The surface this binder covers on SixA, a phosphohistidine phosphatase from Succinivibrio, spans helices, strands and loops, and mixes aromatic and aliphatic side chains with charged ones. The binder is an 85-residue miniprotein with three helices.

Target sequence: MRIIVMRHGEAIFCDDDRILSLTGQKEALDTAMQLKSFLGSVNRIICSPKTRAVQTANIVKSVLAESSDLDYLSDLTPSGDVDSVISYVEAVCKPDDTVLLVSHLPLVEYLSYEFVHMKRCSPSFKTACALVIDIEGRKTDFKRFITPFMAPVSYE

Starting binder: SQLTPDQFAQRLKDRLDRELEEFFANRPPKFSEEHWQIPRRHFEEAFREQLQQFLPQVRAEVAELNRRGERPSLEDYVRRFNGQI

Backbone model:
Amino acid sequence: MRIIVMRHGEAIFCDDDRILSLTGQKEALDTAMQLKSFLGSVNRIICSPKTRAVQTANIVKSVLAESSDLDYLSDLTPSGDVDSVISYVEAVCKPDDTVLLVSHLPLVEYLSYEFVHMKRCSPSFKTACALVIDIEGRKTDFKRFITPFMAPVSYE
Amino acid sequence: SQLTPDQFAQRLKDRLDRELEEFFANRPPKFSEEHWQIPRRHFEEAFREQLQQFLPQVRAEVAELNRRGERPSLEDYVRRFNGQI
Repeated sequence: MRIIVMRHGEAIFCDDDRILSLTGQKEALDTAMQLKSFLGSVNRIICSPKTRAVQTANIVKSVLAESSDLDYLSDLTPSGDVDSVISYVEAVCKPDDTVLLVSHLPLVEYLSYEFVHMKRCSPSFKTACALVIDIEGRKTDFKRFITPFMAPVSYE
Repeated sequence: SQLTPDQFAQRLKDRLDRELEEFFANRPPKFSEEHWQIPRRHFEEAFREQLQQFLPQVRAEVAELNRRGERPSLEDYVRRFNGQI
């Protein structure tokens, strides 16, 4: 299984909601293009129901997973439960799936620790950053950290 | 008597800062102190940045409510901000 943990793009307050800014949209698109270059496609997208996360997920879907519908998971909100997210992924995803999770601080960093069983410290997730993790038993590890408009960091 | 927009904004900030501290008060045993505090610090920084963007809107709304003789509700603003983080 391959997991991508992604923080939503930059958001602004608009009409009693937080929505992606123009900068946040460009960030999400750049990260999506870098993900496409590295891994080609994703076959499952699960996102927080917050507008900014849904908007981010739809931008990435347009690049990586045009046929996939979004799954919404309330445990991907900032106050969500890490163990519930992991249990959901284990219950609904197949071993050969490439799965995108779109979430928020602090959860993206706590998820990153949990997926590798505290083997590595999480990178600092700025908006629209994405961490690629390969789940391979004892070989489970971070593979690539993508920051918008920057060269990616490889963990090999 | 009425709170000024700045006084109300400060009370809102103080309340939300306390809730932020409470959010991280119960570290799960499986997280070491280091694994708990680093993501916490990153979130607290982002939370405070978001609050700074929110407070100008709060001040403007409180000023208008004060002009109309209406009292702003601290709880309503707390719910609005928490629903949006």

All structures and binding outcomes here are computed predictions, not laboratory observations. Each round makes changes to the parent sequence, meaning the best binder so far.

Are F31Y, H35W and F43Y together expected to weaken the starting binder? No, better binding is predicted, and all three are kept. Binder Y31, in a loop, gains a hydrogen bond to target E114. On helix 2, W35 trades target M118 for C121, while Y43 stays against target L105 and P106. No single change can take the credit.

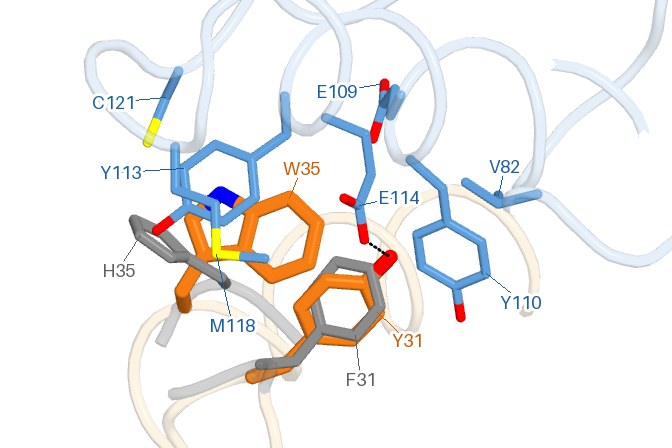
F31Y and H35W near target Y113, E114 and C121, with old side chains gray, new ones orange and target residues blue. Here and below, any dashes link polar atoms that lie close in one sampled model; the description keeps to bonds found in a majority of the models.

Q84L, on helix 3, is predicted to improve on the parent sequence: agree or disagree? Agree, it is modelled to bind better and is kept. The leucine still lies against target F13, D16, D17 and R18, losing a hydrogen bond to D16's backbone while its own backbone gains one to R18. A nonpolar side chain plausibly suits the target's F13 ring.

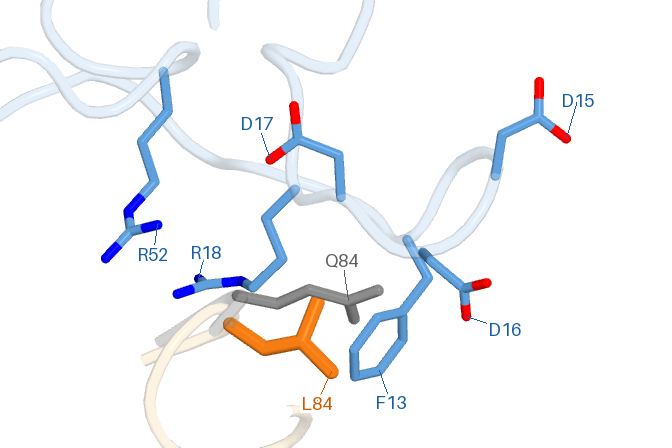
Q84L among target F13, D16, D17 and R18.

Is Y43S predicted to bind less well than the parent sequence? Yes, it is predicted to bind far less well, so tyrosine stays. The binder's ring rests on target P78, L105 and P106, whereas serine only grazes the last two, probably leaving this hydrophobic patch poorly covered.

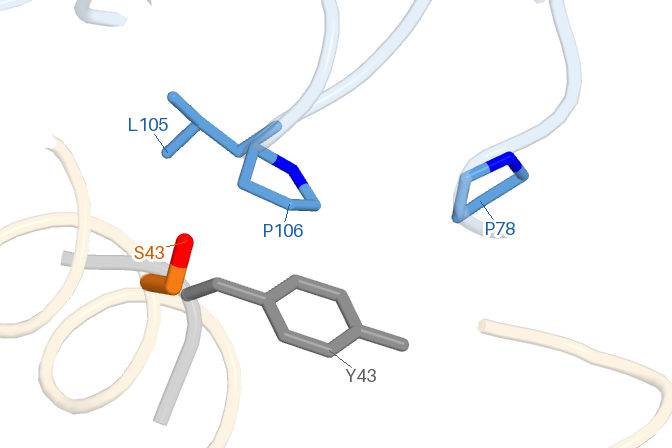
Y43S beside target P78, L105 and P106.

Is weaker binding expected from I38V with L84F? Yes, weaker binding is predicted, and both are dropped. Binder V38, on helix 2, settles against target C121, and F84 keeps leucine's partners. Elsewhere, binder F24, W36 and P39 lose contacts with target Y110 or E109, though these losses need not be the cause.

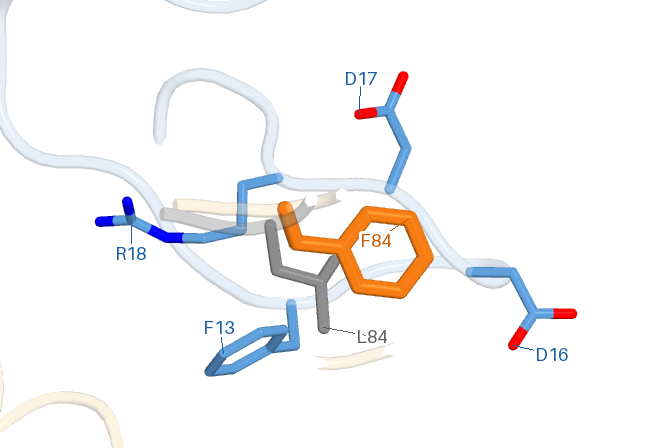
L84F against target F13, D16, D17 and R18.

Suppose someone says Y43F with L84G is predicted to make a better binder; would you agree? Disagree: computed binding is far worse. Binder F43 loses target P78, and G84 retains only a backbone hydrogen bond to target R18. Removing leucine's packing is a likely cost, but the two changes are not separated.

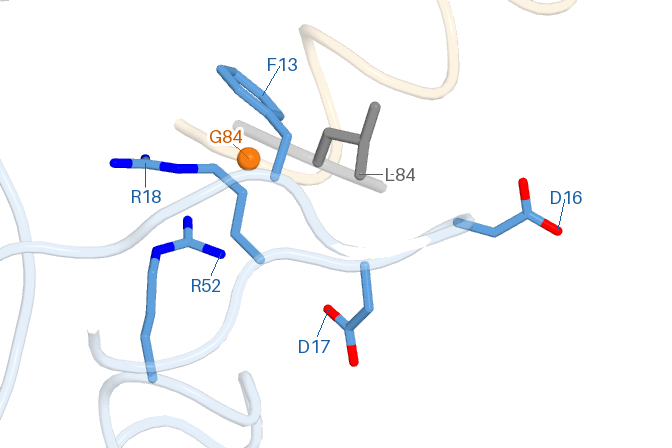
L84G near target F13, R18 and R52.

Do E33A and H42D, both on helix 2, weaken predicted binding? No, modelled binding improves, and both join the parent sequence. Binder position 33 has no lasting target contact before or after. Position 42 switches its hydrogen bond from target E109 to S124. That bond may help, but aspartate also puts a negative charge near E109's, so the contacts do not fully explain the gain.

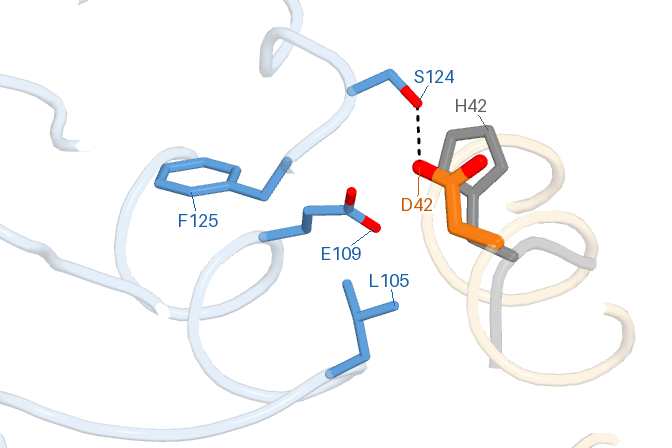
H42D beside target L105, E109 and S124.

Is a variant with D42L, Q50E and I85Y expected to bind less well than the parent sequence? Yes, far weaker binding is predicted, and the variant cannot be placed reliably on the target. In the parent sequence, binder D42 and Q50 hydrogen-bond to target S124 and R18, and the terminal I85 backbone to target R52. Leucine cannot make the first bond, but which change does the harm is unknown.

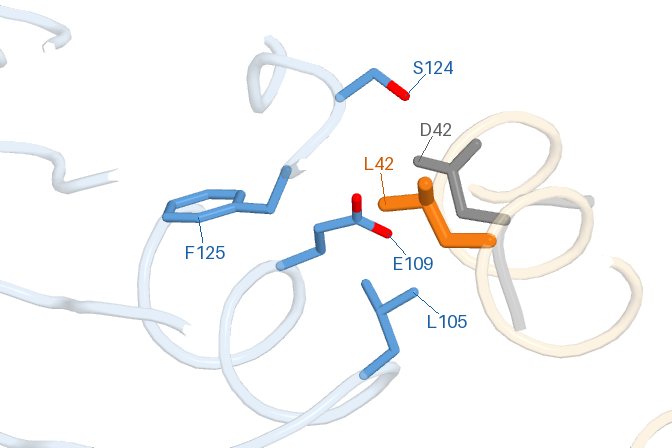
D42L near target E109 and S124, with the variant laid onto the earlier design's pose.

W35F with P39V is predicted to give a better binder: true or false? True, modelled binding improves, and both carry forward. Binder F35 keeps target Y113 and C121 and exchanges M118 and R120 for E109, Y110 and S122. Binder V39 touches target Y110 as proline did, and binder S32 gains a hydrogen bond to target Y113. The smaller ring may fit better, and replacing proline may relax helix 2.

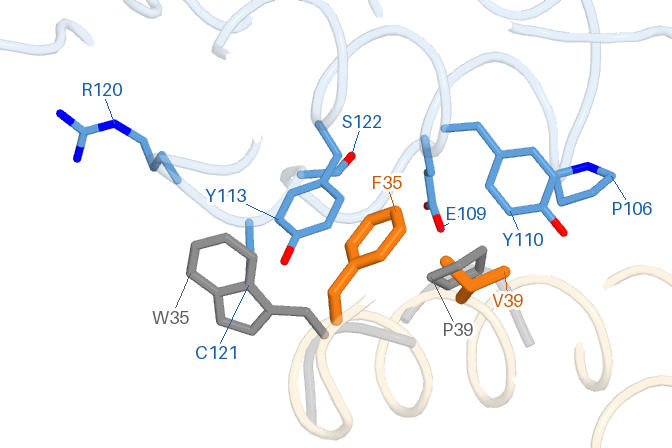
W35F and P39V among target E109, Y110, Y113 and C121.

Is F35W with Y43F modelled to bind less well than the parent sequence? Yes, computed binding is weaker, and neither is kept. Binder W35 retains most of phenylalanine's packing and hydrogen-bonds to target S122, while F43 still covers target L105 and P106. The contacts offer no clear reason for the decline.

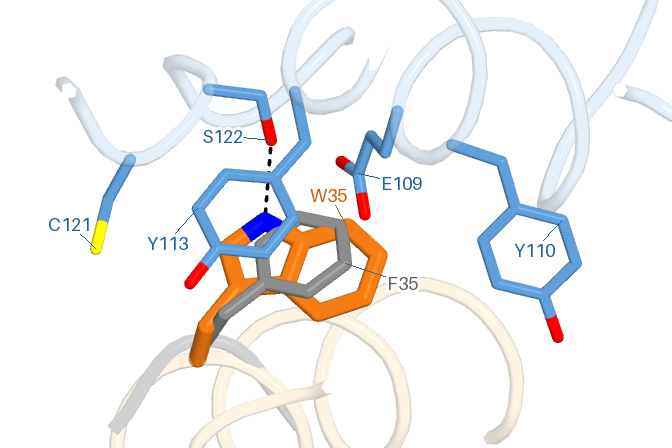
F35W beside target Y110, Y113 and S122.

Should F54L be expected to weaken binding? No, comparable binding is predicted, and the parent sequence stands. Either side chain reaches from helix 2 to target F13, suggesting that this contact does not require an aromatic ring on the binder.

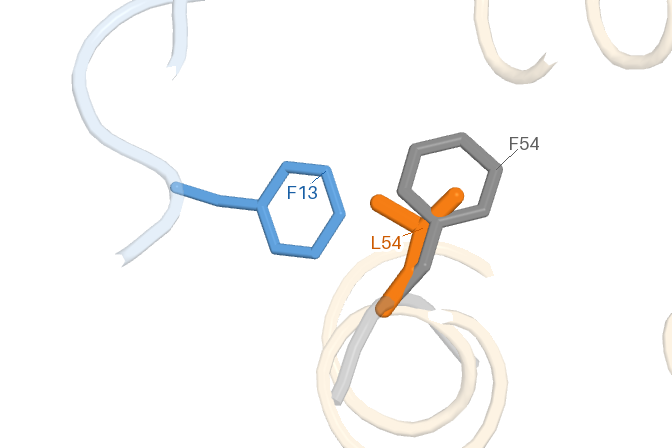
F54L next to target F13.

F35L, V39I and D42G together improve computed binding: agree or disagree? Disagree; predicted binding is far worse, with no dependable arrangement of the complex. The changes remove the binder ring lying against target Y110 and Y113 and the side chain bonded to target S124. Glycine may also loosen helix 2, but these explanations remain guesses.

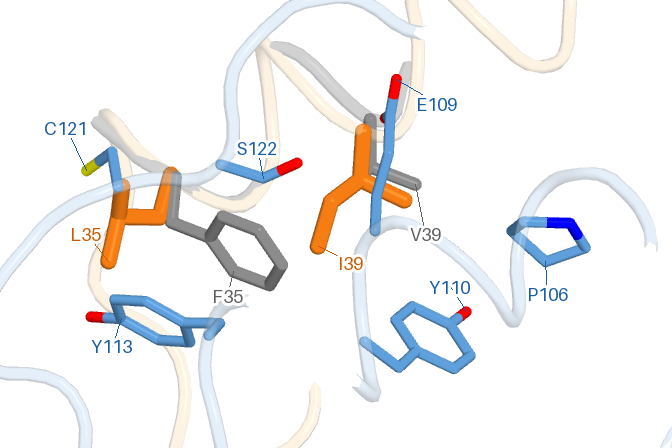
F35L and V39I near target Y110 and Y113, with the variant superimposed on the earlier design's pose.

Do W36M and R80N reduce modelled binding? Yes, according to the prediction, so both are discarded. Binder M36, on helix 2, meets target Y110 as tryptophan did. On helix 3, N80 gives up arginine's salt bridge to target D16, and L84 loses its backbone bond to target R18. These polar losses may contribute.

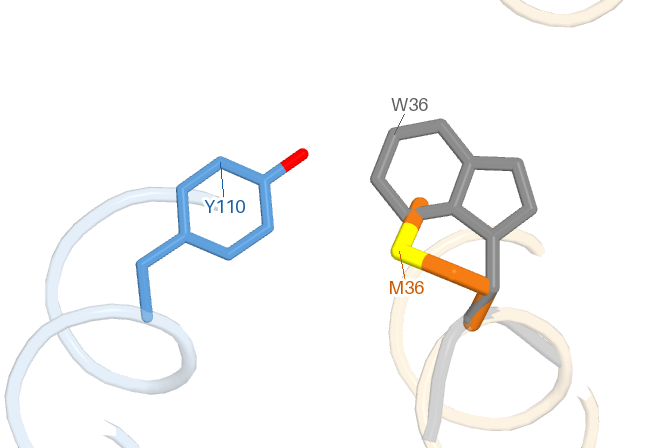
W36M against target Y110.

Is weaker binding expected from Q53R with R80I? Yes, weaker binding is predicted, and neither is kept. Binder R53, on helix 2, leaves target F13 for a salt bridge with E10, while binder I80 touches F13 but cannot pair with target D16. The new contacts apparently fail to repay the losses, which include binder G83's backbone bond to target K50.

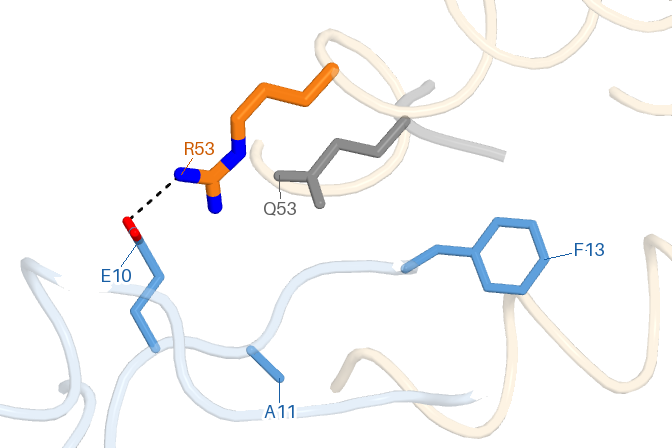
Q53R near target E10, A11 and F13.

Is it fair to call Q50H a predicted improvement? No, computed binding is about equal, so glutamine stays. From helix 2, the histidine keeps contact with target R18, hydrogen-bonds to it and also reaches target F13. Extra contacts do not always bring a net gain.

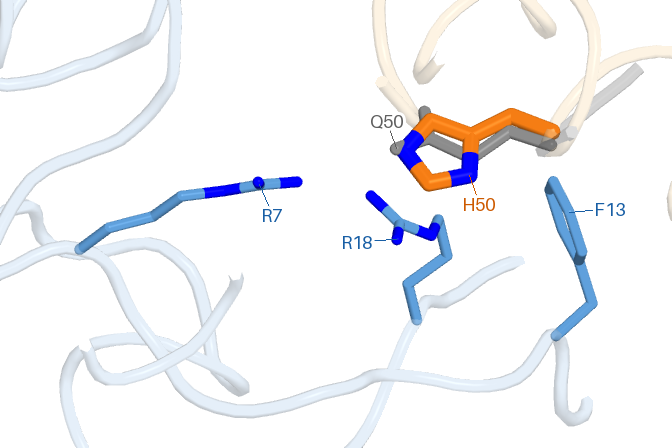
Q50H among target R7, F13 and R18.

Is Y31L with L84E predicted to bind less well than the parent sequence? Yes, it is modelled to bind less well. Binder L31 loses target M118 and the hydrogen bond to E114. Binder E84 forms a salt bridge with target K50 but abandons F13, D17, R18 and R52. Either change could account for the decline.

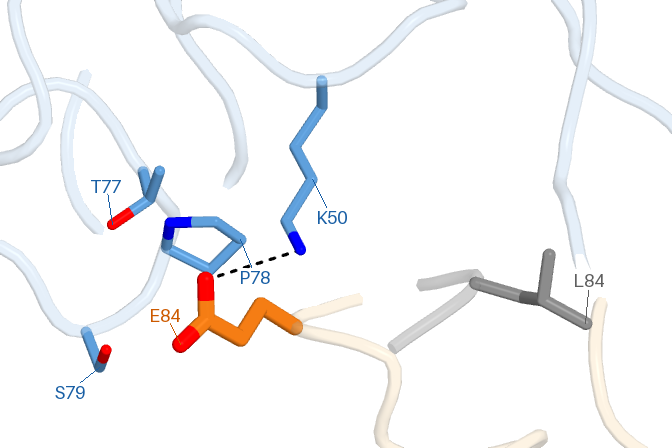
L84E near target K50 and P78, with the old binder laid onto the new pose.

Is F35W alone expected to weaken binding? Yes, weaker binding is predicted, so phenylalanine stays. Binder W35 again hydrogen-bonds to target S122 and lies against E109, Y110, Y113 and C121. Tryptophan is thus unfavorable here even without Y43F, perhaps because its larger ring fits less comfortably.

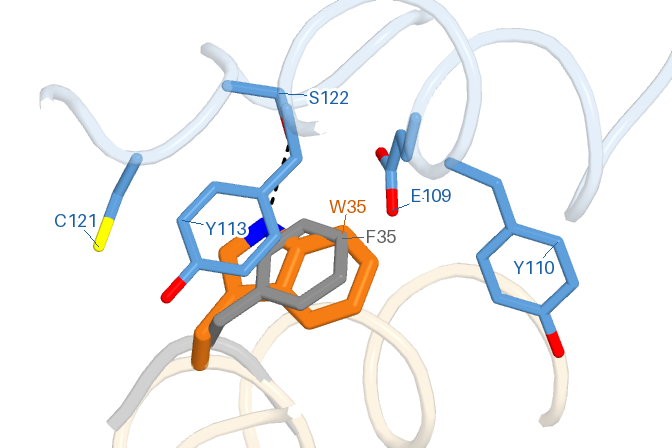
F35W among target E109, Y110, Y113, C121 and S122.

The best design overall comes from the eighth round and is predicted to bind far better than the start, with a confidently modelled interface. It carries F31Y, E33A, H35F, P39V, H42D, F43Y and Q84L.

Final binder: SQLTPDQFAQRLKDRLDRELEEFFANRPPKYSAEFWQIVRRDYEEAFREQLQQFLPQVRAEVAELNRRGERPSLEDYVRRFNGLI

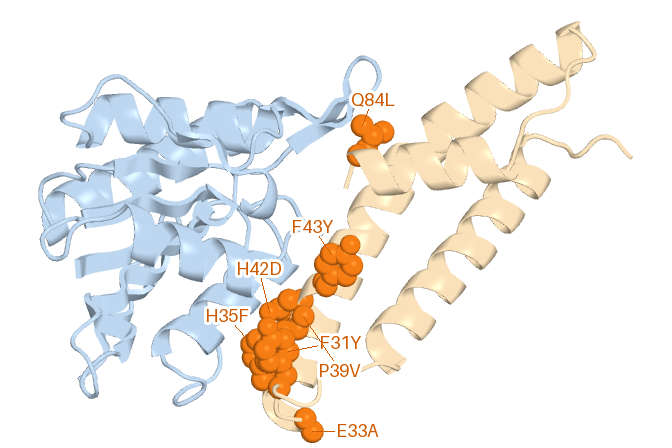
The whole final complex, with the target pale blue, the binder pale orange and side chains that differ from the start as orange spheres.

On this target, the predictions favor a binder that covers three nonpolar patches. Around target Y110 and Y113, they favor binder Y31, which also bonds to target E114, and phenylalanine over tryptophan at 35, alongside W36 and V39. Target L105 and P106 call for a large side chain such as tyrosine at binder 43. Near target F13, leucine suits binder 84, and either phenylalanine or leucine serves at 54.

The favored design also has polar links from binder D42 to target S124, from binder R80 to target D16, and from the binder's C-terminal backbone to target R18, K50 and R52, although no round isolates their value. The clearest thing to avoid is serine at binder 43. With less certainty, because the changes come in combinations, the predictions also disfavor glycine, glutamate or phenylalanine at 84, leucine at 31 or 35, and replacing D42 or R80.